Designing a helical minibinder against zinc finger SWIM domain-containing protein 7

This site on zinc finger SWIM domain-containing protein 7, from Amphipoda, mixes two kinds of chemistry. Its helices display hydrophobic side chains and cysteines alongside glutamates and an aspartate, so a binder has to cover nonpolar surface while accommodating charged groups that are costly to take out of water.

Target sequence: MQWMQAGTELIREAGSQYLSSGELSHDVLCCLNAVFGKSLMPALQLIDEKKVTRVTSPSGRWVFRVSGSSGVPYICLPGSAYCQCPAYKYTVVLKREAIMCKHVLAARLASEMNEVEVKEVSDLDLVDIIAGMD

Starting binder, 73 residues in three helices: MRELVRQYIDGVEREYDKYGMSLAQLIRLALSTSRSAARRVERRQGPAAADEFRMLFGQLFAPLLMRAAERAQ

Here is the predicted structure of the unmutated complex.
Amino acid sequence: MQWMQAGTELIREAGSQYLSSGELSHDVLCCLNAVFGKSLMPALQLIDEKKVTRVTSPSGRWVFRVSGSSGVPYICLPGSAYCQCPAYKYTVVLKREAIMCKHVLAARLASEMNEVEVKEVSDLDLVDIIAGMD
Amino acid sequence: MRELVRQYIDGVEREYDKYGMSLAQLIRLALSTSRSAARRVERRQGPAAADEFRMLFGQLFAPLLMRAAERAQ
């Protein structure tokens, strides 16, 4: 939990600097790398490739959809470390070797950088997405 | 280089403790400190040394950030 809070604050600051300067400075990248390790470069690649989508509905509810290299989309919940991908289960939950998987890191960082793609779906479509996540 | 970075990290920690900073304030101070110091290293020793400074700074800052987060609980 404290690792999550520390990581969240670092991501927020990184996004703030990106919005003001147009880039992630080397200092910021080194700090992100020290905290998130192996997840960072793949997460940045996902952002660069525009693989992070905020899927929203008219009700105002939303989730992140992050597409990996295989093309399989994974759903990530806002406000948590949850992700549908195997790395969430293995490295985050079971082994506790990472604070969050590359998909959650990409989603959170892209959101703070205002680099998410946006897609609107119907309320029913969003319910189906959320109901299918377990 | 590592000893120089540790001196900066110790300084950041002292400021954090002295003023009771939030985690956001700590992060901003650390990033500002790293940027300023790395620019000086680059001017004196070149870009490769500055890259080494930034990498080491992140590595030594991460444990400080984690300890600060534990205190905030």

All structures and binding outcomes here are computed, not measured. The binder meets the target through helices 2 and 3. Each variant is built on, and compared with, the best design so far, which I call the working design.

Variant 1. According to the model, R54E likely diminishes binding. Binder R54, on helix 3, lies against target H26 and D27 and forms a salt bridge with D27. Glutamate still touches D27, but it sets one negative charge beside another, and that switch from attraction to repulsion is the probable cause. R54 stays.

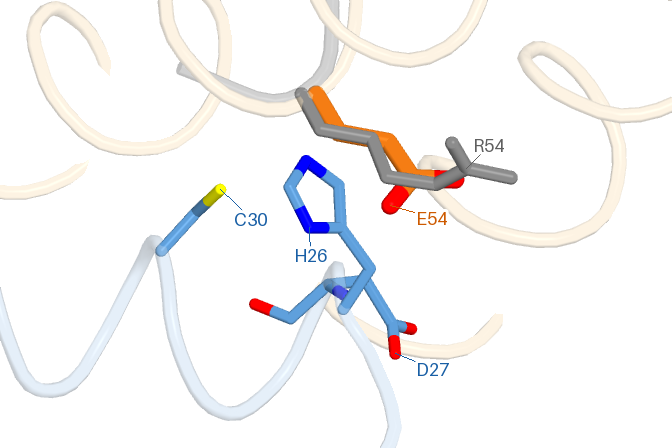
R54E near target H26, D27 and C30, with the old side chain gray, the new one orange and target residues blue. Throughout, dashed lines are the polar contacts of just the one model drawn; a bond that most other predictions lack is treated as absent in the text.

Variant 2. M55W with G58P, compared with the working design, produces much looser predicted binding. Both sit on helix 3, where M55 grazes target C30 and G58 lightly touches target C30, C31 and A34. The model cannot place the mutant reliably. Proline may distort the helix and tryptophan may crowd the interface, but their effects can't be separated here. Neither is kept.

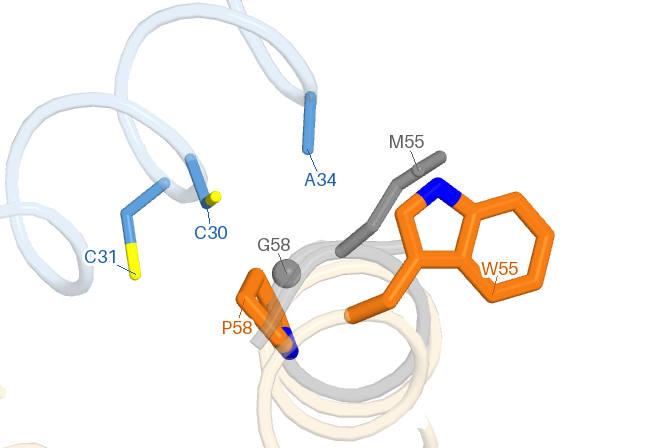
M55W and G58P with target C30, C31 and A34.

Variant 3. If A38S and F61Y are introduced, the predicted verdict is severe impairment. A38 on helix 2 only brushes target D27, as F61 on helix 3 does target C31. Each mutation adds a hydroxyl, which could be costly in a nonpolar setting, but no dependable complex emerges to inspect, and either could be responsible. Both are dropped.

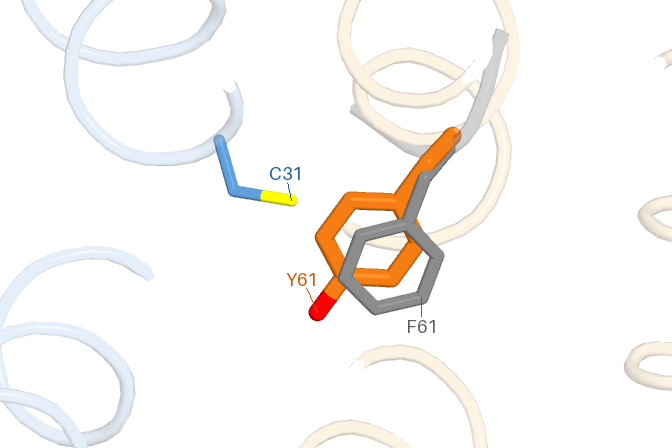
F61Y beside target C31.

Variant 4. Against the working design, the R54H variant loses on predicted affinity. Histidine contacts target H26, D27 and C30 but lacks arginine's salt bridge. Binder R35 picks up a bridge to D27, while binder S34 loses its hydrogen bond to that residue and binder L31 leaves target C31. The substitute bridge apparently doesn't cover those losses, and R54 is retained.

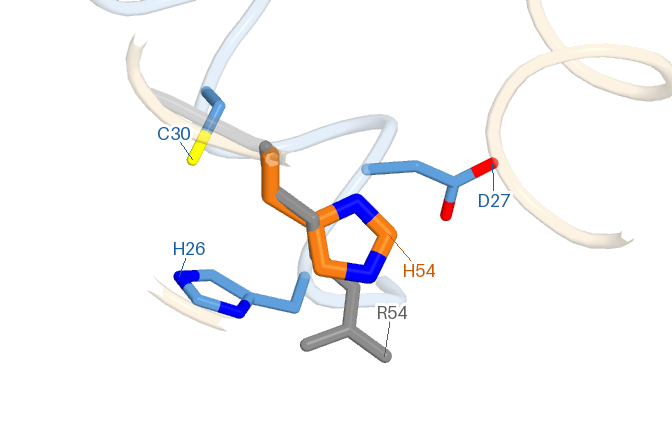
R54H with target H26, D27 and C30.

Variant 5. For the E70Q variant, the computed affinity holds about steady. Binder E70, near the end of helix 3, rests against target Q2, whereas glutamine makes no lasting target contact. This suggests that neither the charge nor this peripheral contact contributes much. With nothing gained, E70 stays.

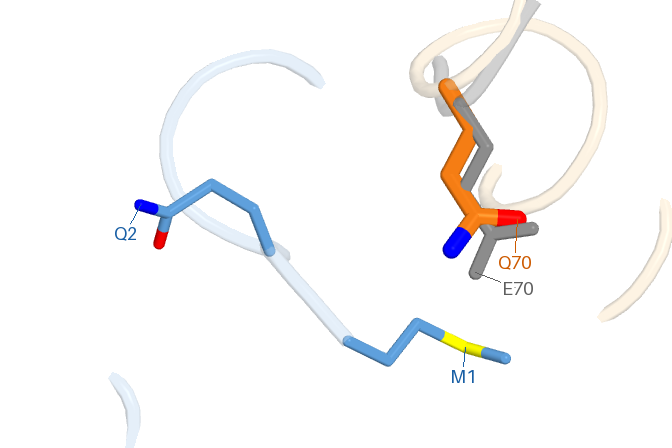
E70Q near target M1 and Q2.

Variant 6. From what the model says, L23K likely weakens binding sharply. Binder L23, on helix 2, packs against target Q5 and E9, and with lysine there is no trustworthy bound structure. A positive charge near E9 looks attractive on paper, but polar residues also have methylene groups to pack against, and leucine probably covers these better. L23 remains.

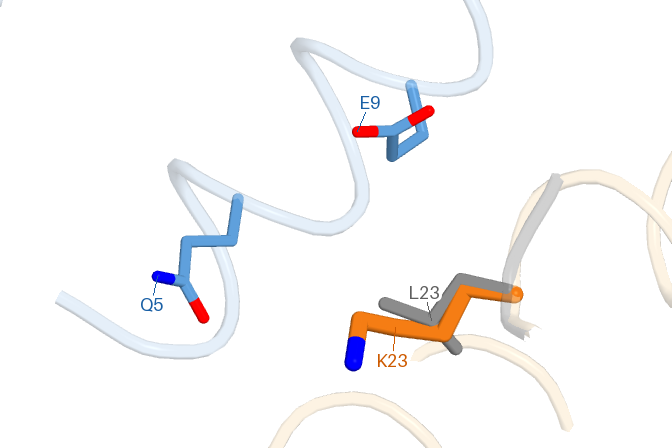
L23K with target Q5 and E9.

Variant 7. A69V, compared with the working design, produces roughly equivalent modelled binding. On helix 3, alanine touches target Q2 and A6, while valine touches Q5 and A6. Elsewhere, binder L31 loses target C31 and binder A62 loses target A34. The extra bulk seems to redistribute packing without a net benefit, and it isn't adopted.

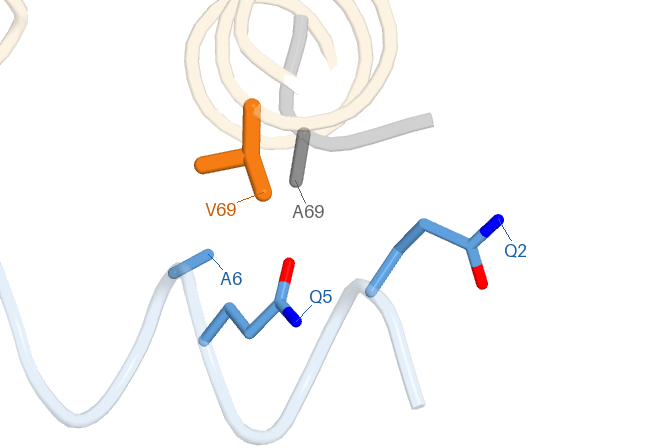
A69V with target Q2, Q5 and A6.

Variant 8. If R28L is introduced, binding is expected to suffer. Binder R28, on helix 2, both lies along target E13 and forms a salt bridge with it. Leucine preserves the packing but offers the carboxylate no polar partner, which plausibly explains the decline. Binder L31 also loses contact with target C31. R28 stays.

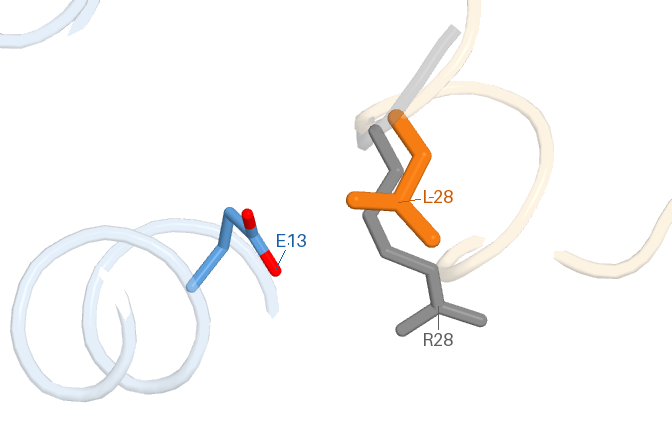
R28L beside target E13.

Variant 9. Against the working design, the R28H variant roughly ties on predicted affinity. Histidine replaces the salt bridge to target E13 with a hydrogen bond, and binder L31 gains contact with E13 too. Taken with R28L, this suggests that the position needs a polar partner for E13, though not necessarily a charged one. The working design keeps R28.

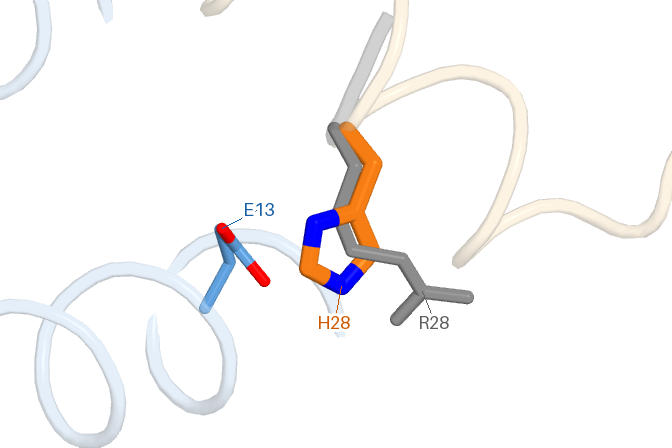
R28H beside target E13.

Variant 10. For the variant combining Q59R and L60A, the computed affinity improves. The contacts don't explain why: on helix 3, position 59 skims target A34 before and after, and position 60 has no consistent target contact in either form. Added positive charge or a steadier helix might help, but neither mutation can be credited alone. Both join the working design.

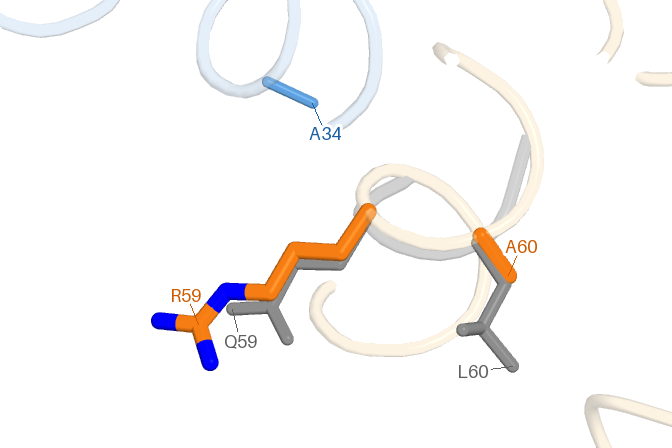
Q59R and L60A with target A34.

Variant 11. The model indicates that A38E likely diminishes binding greatly. Binder A38 sits just within reach of target D27, and the glutamate version yields no convincing complex. Repulsion from D27 is a reasonable guess, as is lack of room. The latter would also fit the variant containing A38S, although F61Y confounds that comparison. A38 is retained.

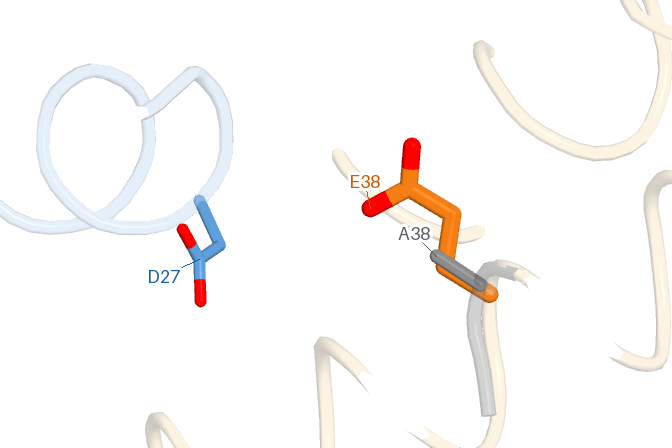
A38E near target D27.

Variant 12. F61L, compared with the working design, produces looser predicted binding. Leucine, like phenylalanine, makes only glancing contact with target C31. The losses appear elsewhere, as binder L31 comes off target D27 and binder L65 and A69 come off target A6. I infer that the aromatic ring helps hold the binder's helices in position. F61 stays.

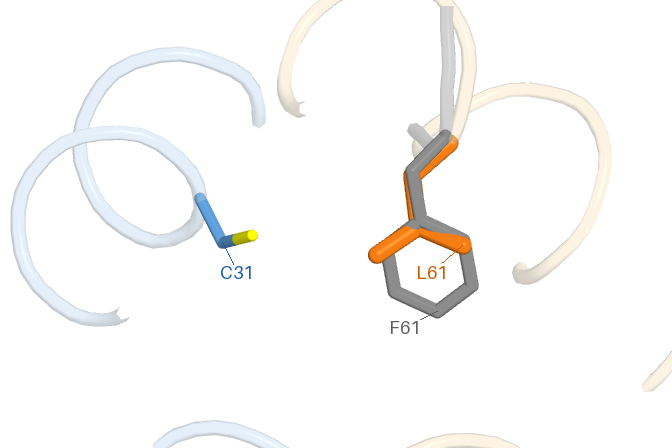
F61L beside target C31.

Variant 13. If G58A is introduced, the predicted verdict is improvement. Binder G58 hardly reaches target C30, C31 and A34, whereas alanine's methyl group settles against C30 and C31, although binder R54 gives up contact with C30. Filling a small gap probably helps, and alanine also favors a helix more than glycine does. G58A is carried forward.

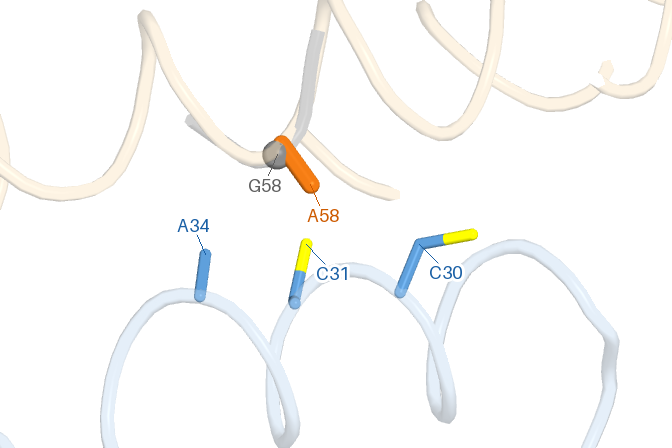
G58A with target C30, C31 and A34.

Variant 14. Against the working design, the Q7R variant wins on modelled affinity. Position 7 is on binder helix 1, and neither side chain keeps any contact with the target, so direct interactions offer no explanation. Long-range attraction to the acidic site or an effect on the binder's own fold is possible. Q7R enters the working design.

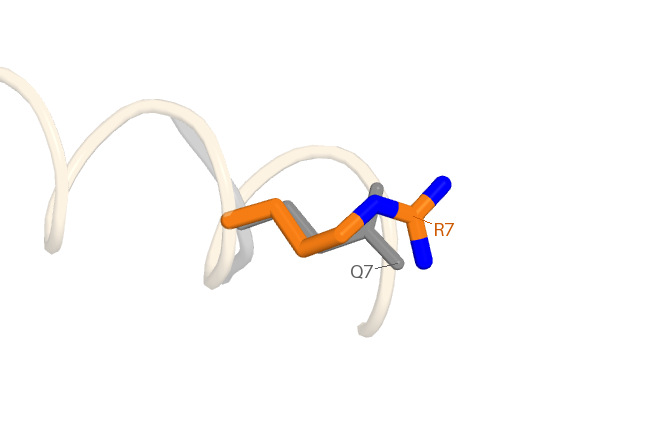
Q7R, with no target residue close enough to be drawn.

Variant 15. For the A58F variant, the predicted affinity stays about level. Phenylalanine keeps alanine's contacts with target C30 and C31 and also reaches D27. Binder R54, F61 and A69 gain packing with target C30, C31 and Q2, respectively. In exchange, binder D51 loses its hydrogen bond to target H26, and binder S34 and A69 lose packing with target D27 and A6. These changes appear to cancel, and A58 stays.

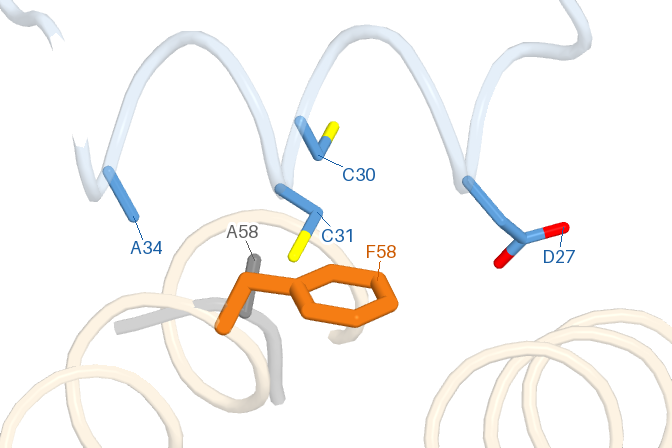
A58F with target D27, C30, C31 and A34.

Variant 16. By the model's account, F61K likely causes a large loss of binding. Binder F61 has only marginal contact with target C31, yet the lysine version cannot be positioned with confidence. As with F61L, and possibly F61Y, this points to a role in hydrophobic packing within the binder, where a charge would be poorly tolerated. F61 is kept.

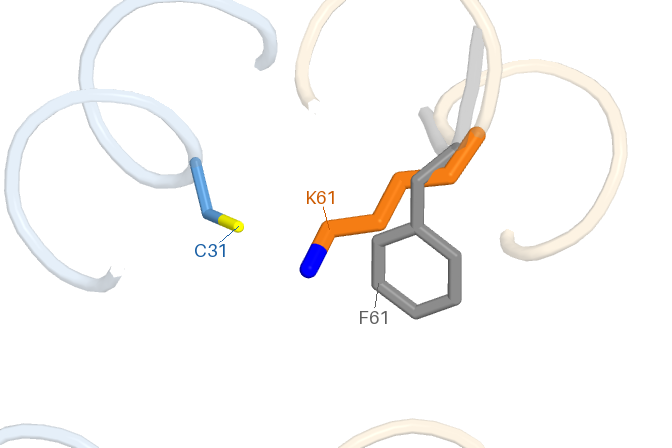
F61K beside target C31.

The best design overall is variant 14, which carries Q7R, G58A, Q59R and L60A. It is predicted to bind far better than the starting design, and its interface is modelled with confidence.

Final sequence: MRELVRRYIDGVEREYDKYGMSLAQLIRLALSTSRSAARRVERRQGPAAADEFRMLFARAFAPLLMRAAERAQ

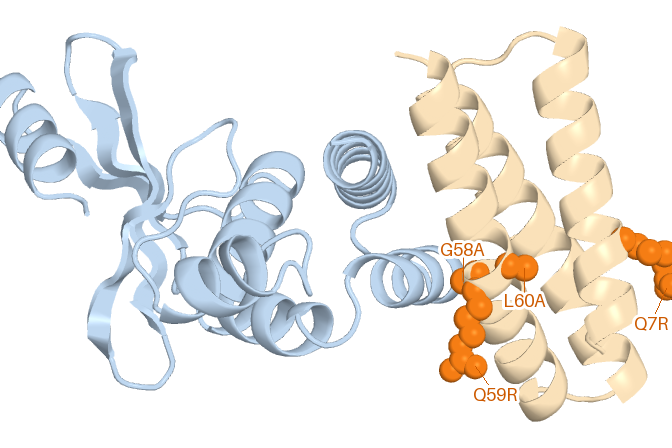
The whole final complex, with the target pale blue, the binder pale orange and the side chains that differ from the start shown as orange spheres.

So what does this target want? The predictions favor nonpolar packing along both contacting helices. On binder helix 2, L23 covers target Q5 and E9, I27 covers E9, L10 and E13, and L31 covers D27 and V28. On helix 3, A58 meets target C30 and C31, A62 meets A34, and L65, M66 and A69 gather around target A6, with M66 also reaching W3 and V35. Alanine is enough at binder position 58, where it outperforms glycine and phenylalanine adds no clear benefit.

They also favor polar partners for the target's polar groups. Binder R54 and S34 engage target D27, binder D51 hydrogen-bonds to target H26, and arginine or histidine at binder position 28 satisfies target E13. Behind these contacts, the model prefers phenylalanine at 61 and alanine at 38. It also rewards Q7R and the Q59R and L60A pair, for reasons the contacts don't reveal, while the modest changes tried at 69 and 70 make little difference.

The changes predicted to be worth avoiding are glutamate near target D27, histidine at binder position 54, leucine at 28 or 61, and lysine in place of L23 or F61. The same goes for M55W with G58P and for A38S with F61Y, with the caveat that those mutations are assessed only in pairs.